The target is a DUF3806 domain-containing protein from Lachnospiraceae, and the sequence used may be a single domain of it. Its site combines helical surfaces with neighbouring loops and presents hydrophobic, polar and charged side chains.

Target sequence: MAYTKEDFDNWIFFISDKMDYFTNEFANENNLCLDYSIDSLNALEDWLLKKYEKISEIIEDKTLYNNTYNILDLCGVYVGEVFRKHIGGKWYMIMDNPKNVYYKLPVLTDPSYIGETYKCPITMVTACLDRRRGDYISWILNNNIENMKR

Starting minibinder, 65 residues: MADDYLTDEDRRFRERYGGPPYWLAELLDELRLSDPSVTAEAVLAAYLRMTPAERAALREEARRR

Co-folded model of the target and the binder:
């Protein structure tokens, strides 16, 4: 079922614990350097493409990382934290407008974002599995960086 | 009423996260790279006016991007 306000507040509260696990224990076990660099997005995407052939596989992956974390959530939070480092933003969830594409998704928003102001890291992870470019996520970020310079 | 515009894949994603089809968010993030005026509400409204065949064609087009 969709997130309540309390569910989202808890999701936010555990971001730092998730990232401590993901960038240290998970990264070491998987020979990844998850240092919040743009290049690390390509490394993570390469890992994702080798592990999953299609989106249904990651959605249905019930593995509990560190006894509690879901892999799609871990990857999405990491992507979002890389985005925040490079273009700013705060985590947000639209709770009261079901006519918005981003309704009940954790998104990033910032006053400096151009146009409608939401970016969704979790669906960038799913998109990279569909598009299978190897550089999809960093391509989105680099385009955002470039657009904001104008 | 019923969310008949959702595929089984959309419903499985929605069990963890709410909202419209997840791949519309994928598409919107891409579209706004070249046209920042595209809004989340406009995209969903257009999608909901489509026939099932048009929605399937759009999903396939989005997947190939």
């Amino acid at each position: 079922m969709a997130y309540t306000k309390e569910d989202f507040d808890n999701w936010i509260f555990f971001i730092s614990d998730k990232m401590d696990y993901f960038t240290n224990e998970f990264a070491n076990e998987n020979n990844l350097c998850l240092d919040y660099s743009i290049d690390s997005l390509n490394a993570l995407e390469d890992w994702l493409l080798k592990k999953y052939e299609k989106i249904s596989e990651i959605i249905e992956d019930k593995t509990l990382y560190n006894n509690t974390y879901n892999i799609l959530d871990l990857c999405g939070v990491y992507v979002g934290e890389v985005f925040r480092k490079h273009i700013g933003g705060k985590w947000y969830m639209i709770m009261d407008n079901p006519k918005n594409v981003y309704y009940k998704l954790p998104v990033l928003t910032d006053p400096s974002y151009i146009g409608e102001t939401y970016k969704c890291p979790i669906t960038m992870v799913t998109a990279c599995l569909d598009r299978r470019r190897g550089d999809y996520i960093s391509w989105i970020l680099n385009n955002n960086i470039e657009n904001m310079k104008r | 009423m019923a969310d008949d515009y959702l595929t089984d894949e959309d419903r499985r994603f929605r069990e963890r996260y709410g909202g419209p089809p997840y791949w519309l968010a994928e598409l919107l993030d891409e579209l706004r790279l070249s046209d920042p005026s595209v809004t989340a509400e406009a995209v969903l409204a257009a999608y909901l006016r489509m026939t099932p065949a048009e929605r399937a064609a759009l999903r396939e087009e989005a997947r190939r991007r």

All structures and effects on binding described here are computed, and none has been measured in the laboratory. Each variant carries swaps in the binder and is compared with the parent, the best design up to that point.

Swapping in V43→L is predicted to make a much stronger binder. Both side chains rest against target V101 from the binder's third helix, so the contacts do not explain the gain, though leucine's longer reach may give a snugger fit. This variant becomes the parent.

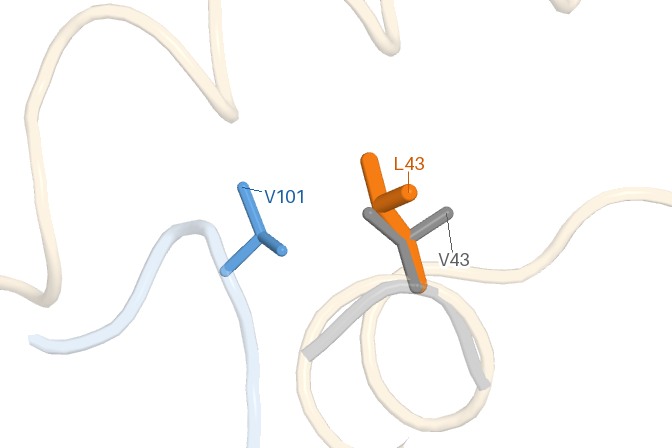
V43→L beside target V101, with the old side chain gray, the new one orange and target residues blue. The close-ups each come from a single predicted structure, whose polar contacts are dashed; some don't hold up in repeat predictions, and the text doesn't count them.

Carrying E26→D, the binder is modelled as impaired in binding. In the second helix, glutamate hydrogen-bonds to target T126 and the backbone of A127. Aspartate keeps the salt bridge to target R131 but trades those bonds for one to Y136, probably because it is shorter. The parent stays.

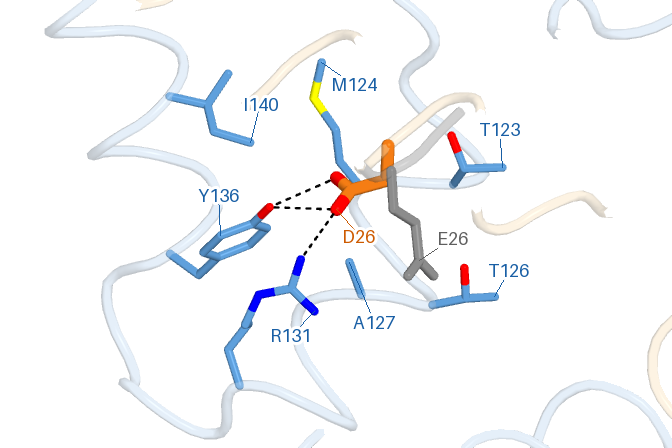
E26→D with target T123, T126, A127, R131 and Y136.

Judged against the parent, R12→E + L28→Q confers greatly diminished predicted binding. The first helix loses its salt bridge to target E60, and the second loses leucine's contact with target V101 and Y102. Neither new residue holds a contact, and the binder sits differently. Charge reversal and lost hydrophobic packing could each be responsible. Both swaps are dropped.

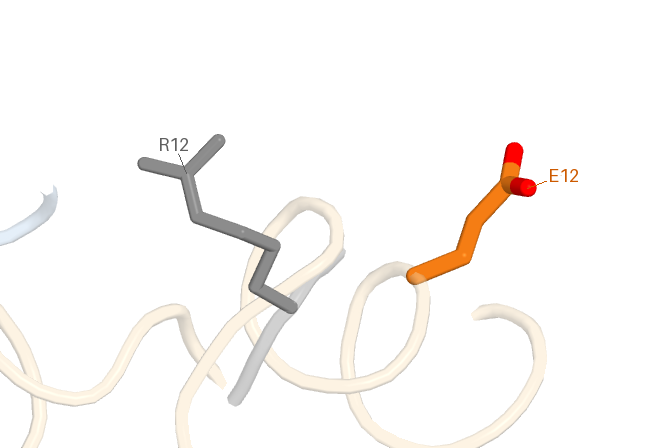
R12→E, with the old binder superposed on the new pose and no target residue near enough to draw.

The P20→Y + A40→G variant is expected to bind more strongly than the parent. In the loop before the second helix, proline touches target V101 and Y103, whereas tyrosine spreads over P98, N100 and Y103 and hydrogen-bonds to the P98 backbone. Glycine in the third helix gives up alanine's packing, keeps its backbone bond to target V101 and adds one to E116. Either swap may help, and both are carried forward.

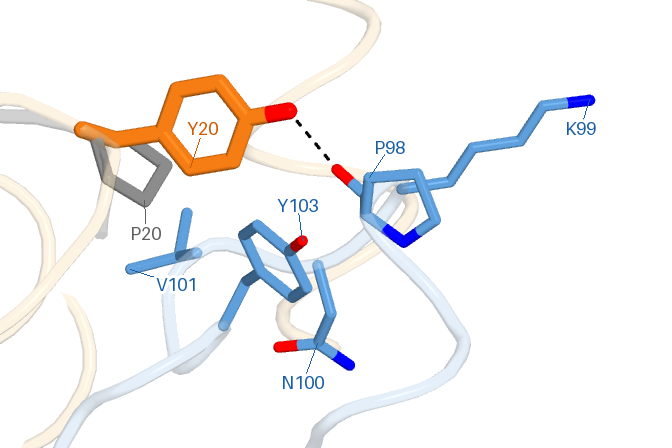
P20→Y with target P98, N100, V101 and Y103.

Swapping in L24→F + E26→D leaves a far weaker binder in the prediction. No reliable complex emerges. Aspartate is already unfavorable alone, and phenylalanine may be too bulky where the second helix meets target V101, but its share is unknown. The parent is retained.

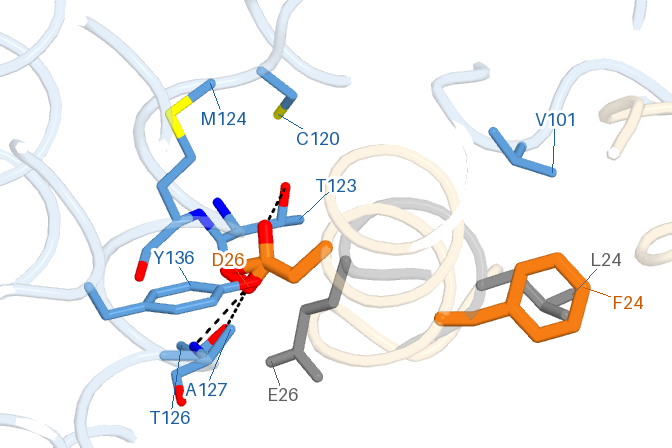
L24→F + E26→D with target V101, T123, T126, A127 and Y136.

With L33→G + L44→M, computed binding is severely impaired. The binder can no longer be placed with confidence. In the parent, L33 covers target W139, I140 and N143, while L44 in the third helix lies against target K99 and N100. Glycine removes a hydrophobic side chain and may loosen the second helix, although methionine could also contribute. Neither is kept.

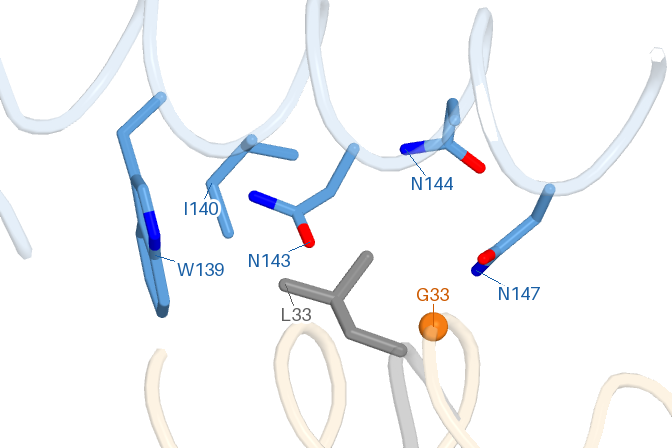
L33→G near target W139, I140 and N143, with the variant overlaid on the parent's pose.

Relative to the parent, F13→Y + Y22→K sharply reduces predicted binding. The pose becomes uncertain. The parent's F13, in the first helix, nestles among target I59, L72, L105 and I122, and its Y22, in the second, meets target I55, I59 and T126. Either a hydroxyl or a charge could be costly on this largely nonpolar surface. The pair is discarded.

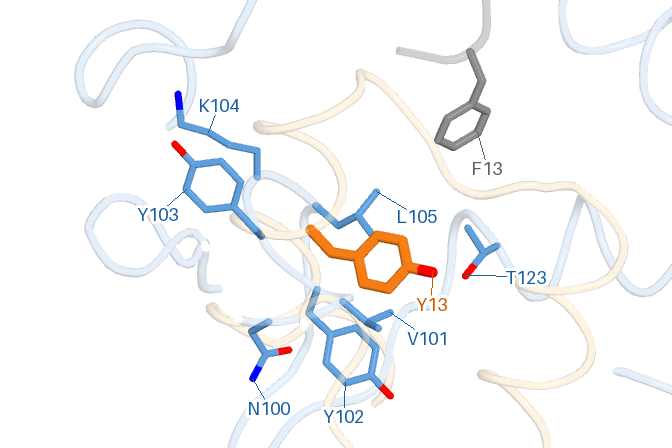
F13→Y near target Y102, Y103, L105 and T123, with the variant overlaid on the parent's pose.

The G18→L + A25→I variant is expected to bind far more weakly. It has no well-defined position on the target. The parent's loop glycine forms a backbone hydrogen bond with target K104, and its second-helix alanine fits against target Y102 and T123. Larger side chains may crowd either spot, and the parent stands.

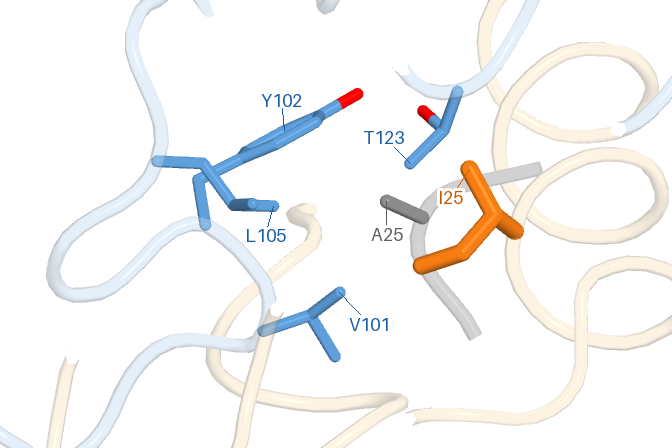
A25→I near target Y102 and T123, with the variant overlaid on the parent's pose.

Swapping in F13→H gives a much weaker predicted binder. Of phenylalanine's hydrophobic partners on the target, histidine retains only I59, and binder E9 also lets go of target S56 and I59. Together with the tyrosine variant, this suggests that the patch prefers a wholly nonpolar ring. Phenylalanine stays.

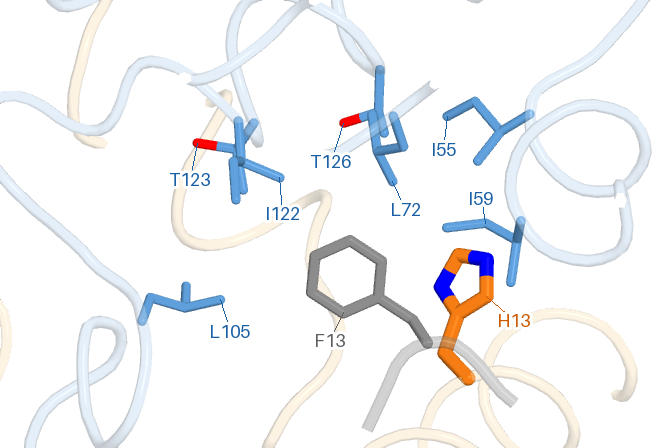
F13→H with target I59, L72, L105 and I122.

Carrying D29→E + E41→Q, the binder is predicted to be greatly impaired. Aspartate in the second helix hydrogen-bonds to target Y102 and the C120 backbone. Glutamate instead touches target Y103, in a shifted pose. Position 41, in the third helix, only grazes the target before and after, so the longer acid is the likelier, though unproven, cause. Neither swap is adopted.

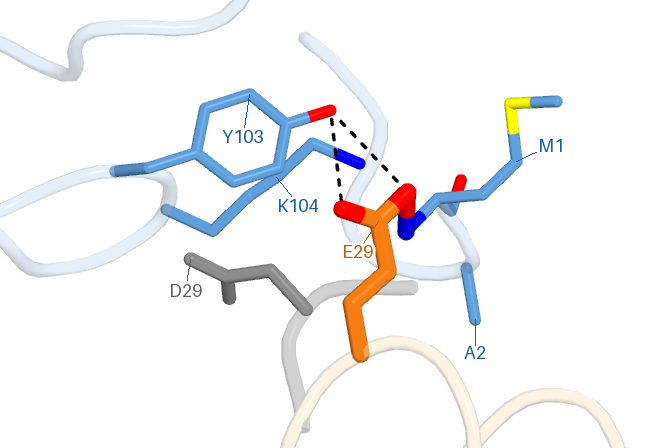
D29→E near target Y103 and K104, with the old binder superposed on the new pose.

Against the parent, R14→V + D29→L confers far poorer modelled binding. No dependable arrangement is found. The first-helix arginine merely brushes target M1, whereas leucine cannot make aspartate's side-chain hydrogen bonds. This again points to position 29 without isolating it. The parent is unchanged.

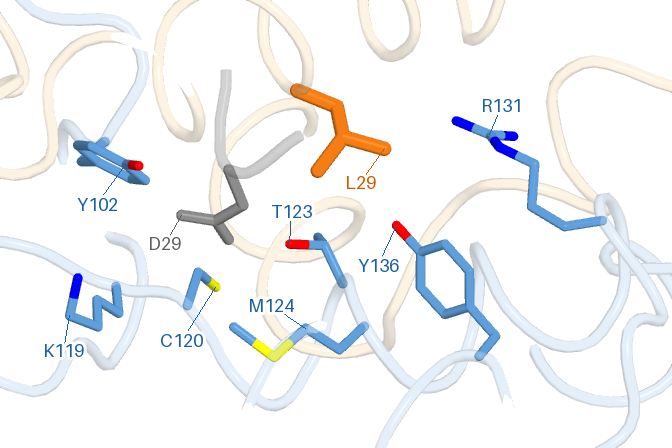
D29→L near target Y102, C120 and M124, with the variant overlaid on the parent's pose.

The E9→D + R16→E variant is expected to bind more weakly. Both positions lie in the first helix. The shorter acid at 9 touches target I55 and S56 but loses I59 and the hydrogen bond to the S56 backbone, while glutamate at 16 forfeits arginine's bond to target N70. Either loss could matter, and both swaps are dropped.

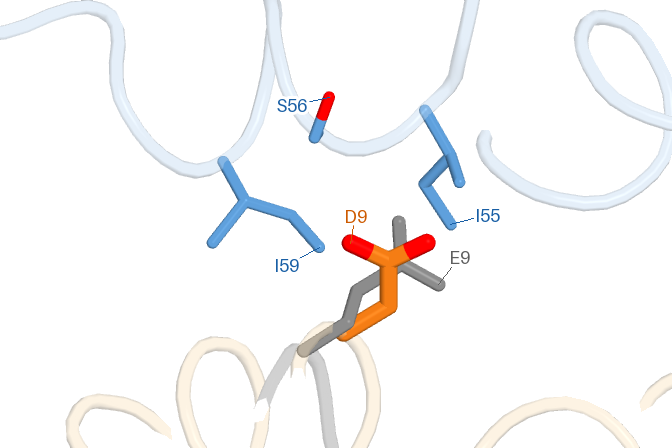
E9→D with target I55, S56 and I59.

Swapping in G40→A + L43→V is predicted to leave a much weaker binder. Valine still meets target V101. Alanine touches target N100 and Y102 but lacks glycine's backbone bonds to V101 and E116, and binder Y17 loses its bond to target D73. The result fits the earlier gain from leucine, although both reversions may contribute. G40 and L43 remain.

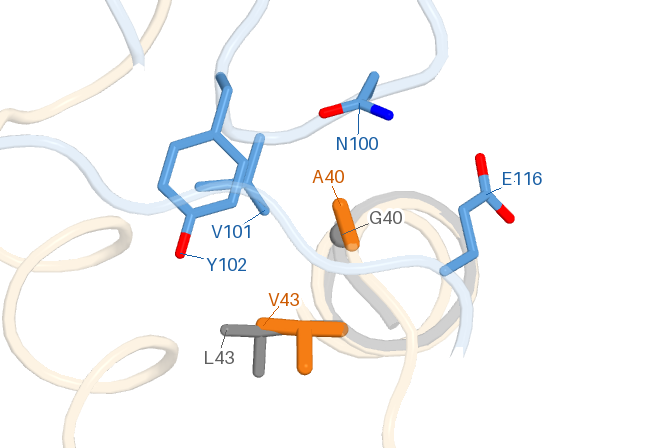
G40→A + L43→V with target N100, V101, Y102 and E116.

With E26→M, the binder's computed binding is impaired. Methionine preserves the packing against target T123, T126 and A127 and reaches I55, but makes neither the hydrogen bonds nor the R131 salt bridge. Since aspartate also falls short, this position appears to need both glutamate's length and its carboxylate. Glutamate is kept.

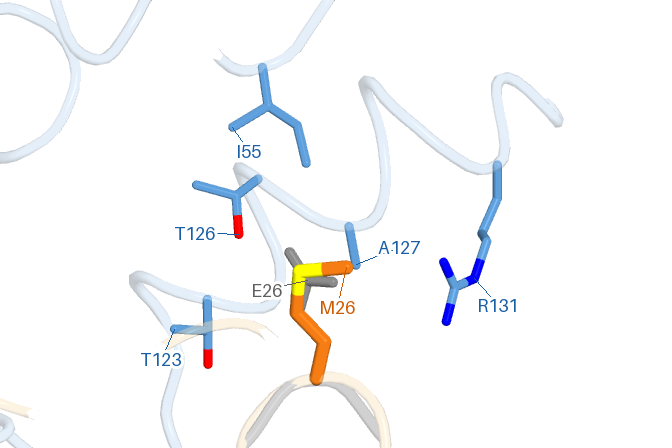
E26→M with target I55, T123, T126, A127 and R131.

Compared with the parent, G18→T greatly diminishes predicted binding. The backbone bond to target K104 disappears, threonine only skims target Y103, and neighbouring binder Y17 loses target D73 and P106. The loop may need a conformation or closeness of approach that only glycine allows. The swap is not retained.

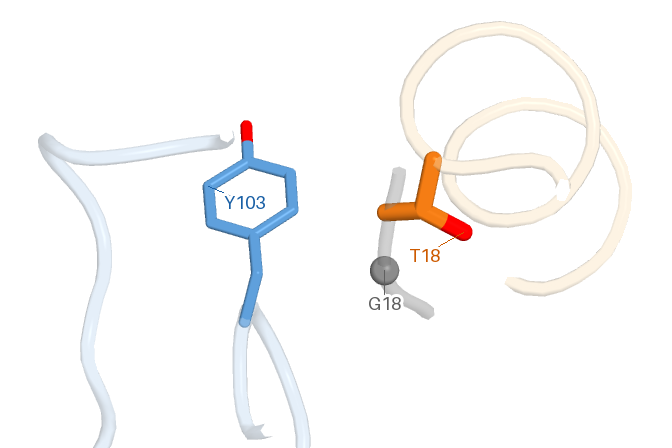
G18→T beside target Y103, with the old binder superposed on the new pose.

The R32→Q + A62→V variant is expected to bind more strongly. Glutamine in the second helix still lies against target E116. It gives up arginine's bonds to the target backbone at I114 and E116, but also removes a positive charge near target K119. Valine in the fourth helix keeps alanine's backbone bond to target R131, and binder R59 gains a salt bridge to target D130. Relieved repulsion is plausible, though neither swap is tested alone. This variant becomes the parent.

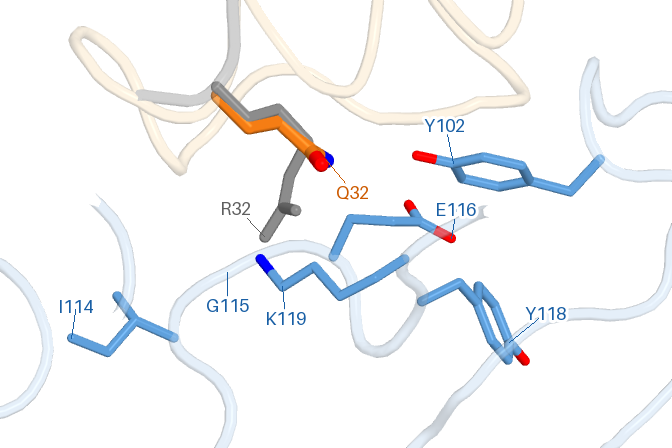
R32→Q with target I114, E116 and K119.

Swapping in G18→W + E30→L yields a far weaker binder in the model. Tryptophan touches target A2, Y103 and K104, but the loop loses its backbone bonds to K104 and Y103. Leucine in the second helix exchanges glutamate's salt bridge to target R131 and hydrogen bond to Y136 for contact with W139. The added packing apparently cannot replace these polar links, and the parent stays.

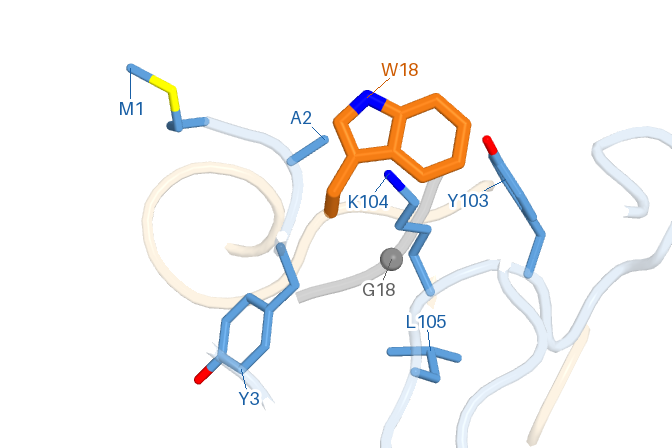
G18→W with target A2, Y103 and K104.

Carrying R14→I + L48→E, the binder is predicted to be impaired. Isoleucine loses arginine's faint contact with target M1. In the third helix, glutamate forms a salt bridge to target K99 where leucine has no lasting contact. However, binder F13 slips off target L72 and I122, which may outweigh the new bridge. Neither swap is kept.

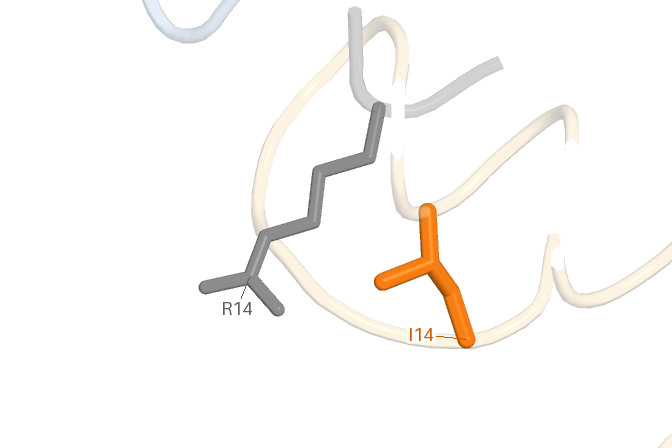
R14→I, with no target residue near enough to draw.

The best design overall carries P20→Y + R32→Q + A40→G + V43→L + A62→V. It has a confidently modelled interface and is predicted to bind far better than the starting design.

Final sequence: MADDYLTDEDRRFRERYGGYPYWLAELLDELQLSDPSVTGEALLAAYLRMTPAERAALREEVRRR

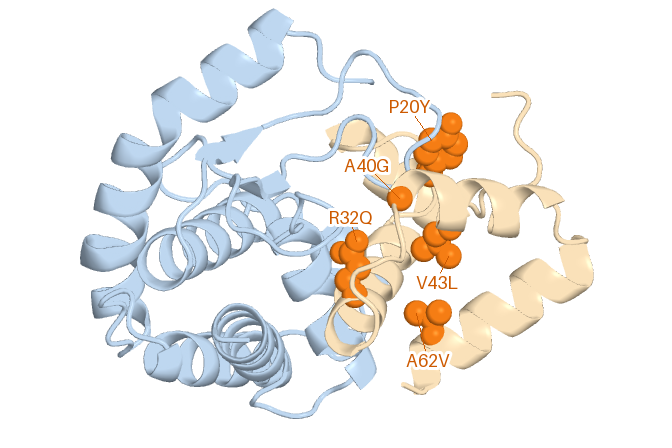
The final complex, with the target pale blue, the binder pale orange and side chains that differ from the start as orange spheres.

The predictions favor a binder with phenylalanine at 13 against target I59, L72, L105 and I122, glycine at 18 for backbone pairing with target K104, glutamate at 26 to reach target T126, A127 and R131, and leucine at 43 against target V101. Single swaps support each of these choices.

Paired swaps suggest, less firmly, keeping acids at binder positions 29 and 30 for target Y102, R131 and Y136, arginines at 12 and 16 for target E60 and N70, and leucines at 28 and 33 for target V101 and W139. They also favor tyrosine at 20 with glycine at 40 along the target's P98–Y103 loop, and neutral glutamine at 32 with valine at 62. The changes to avoid are polar groups at 13, side chains at 18, altered lengths in the hydrogen-bonding acids, and nonpolar replacements for those acids, even when these add packing.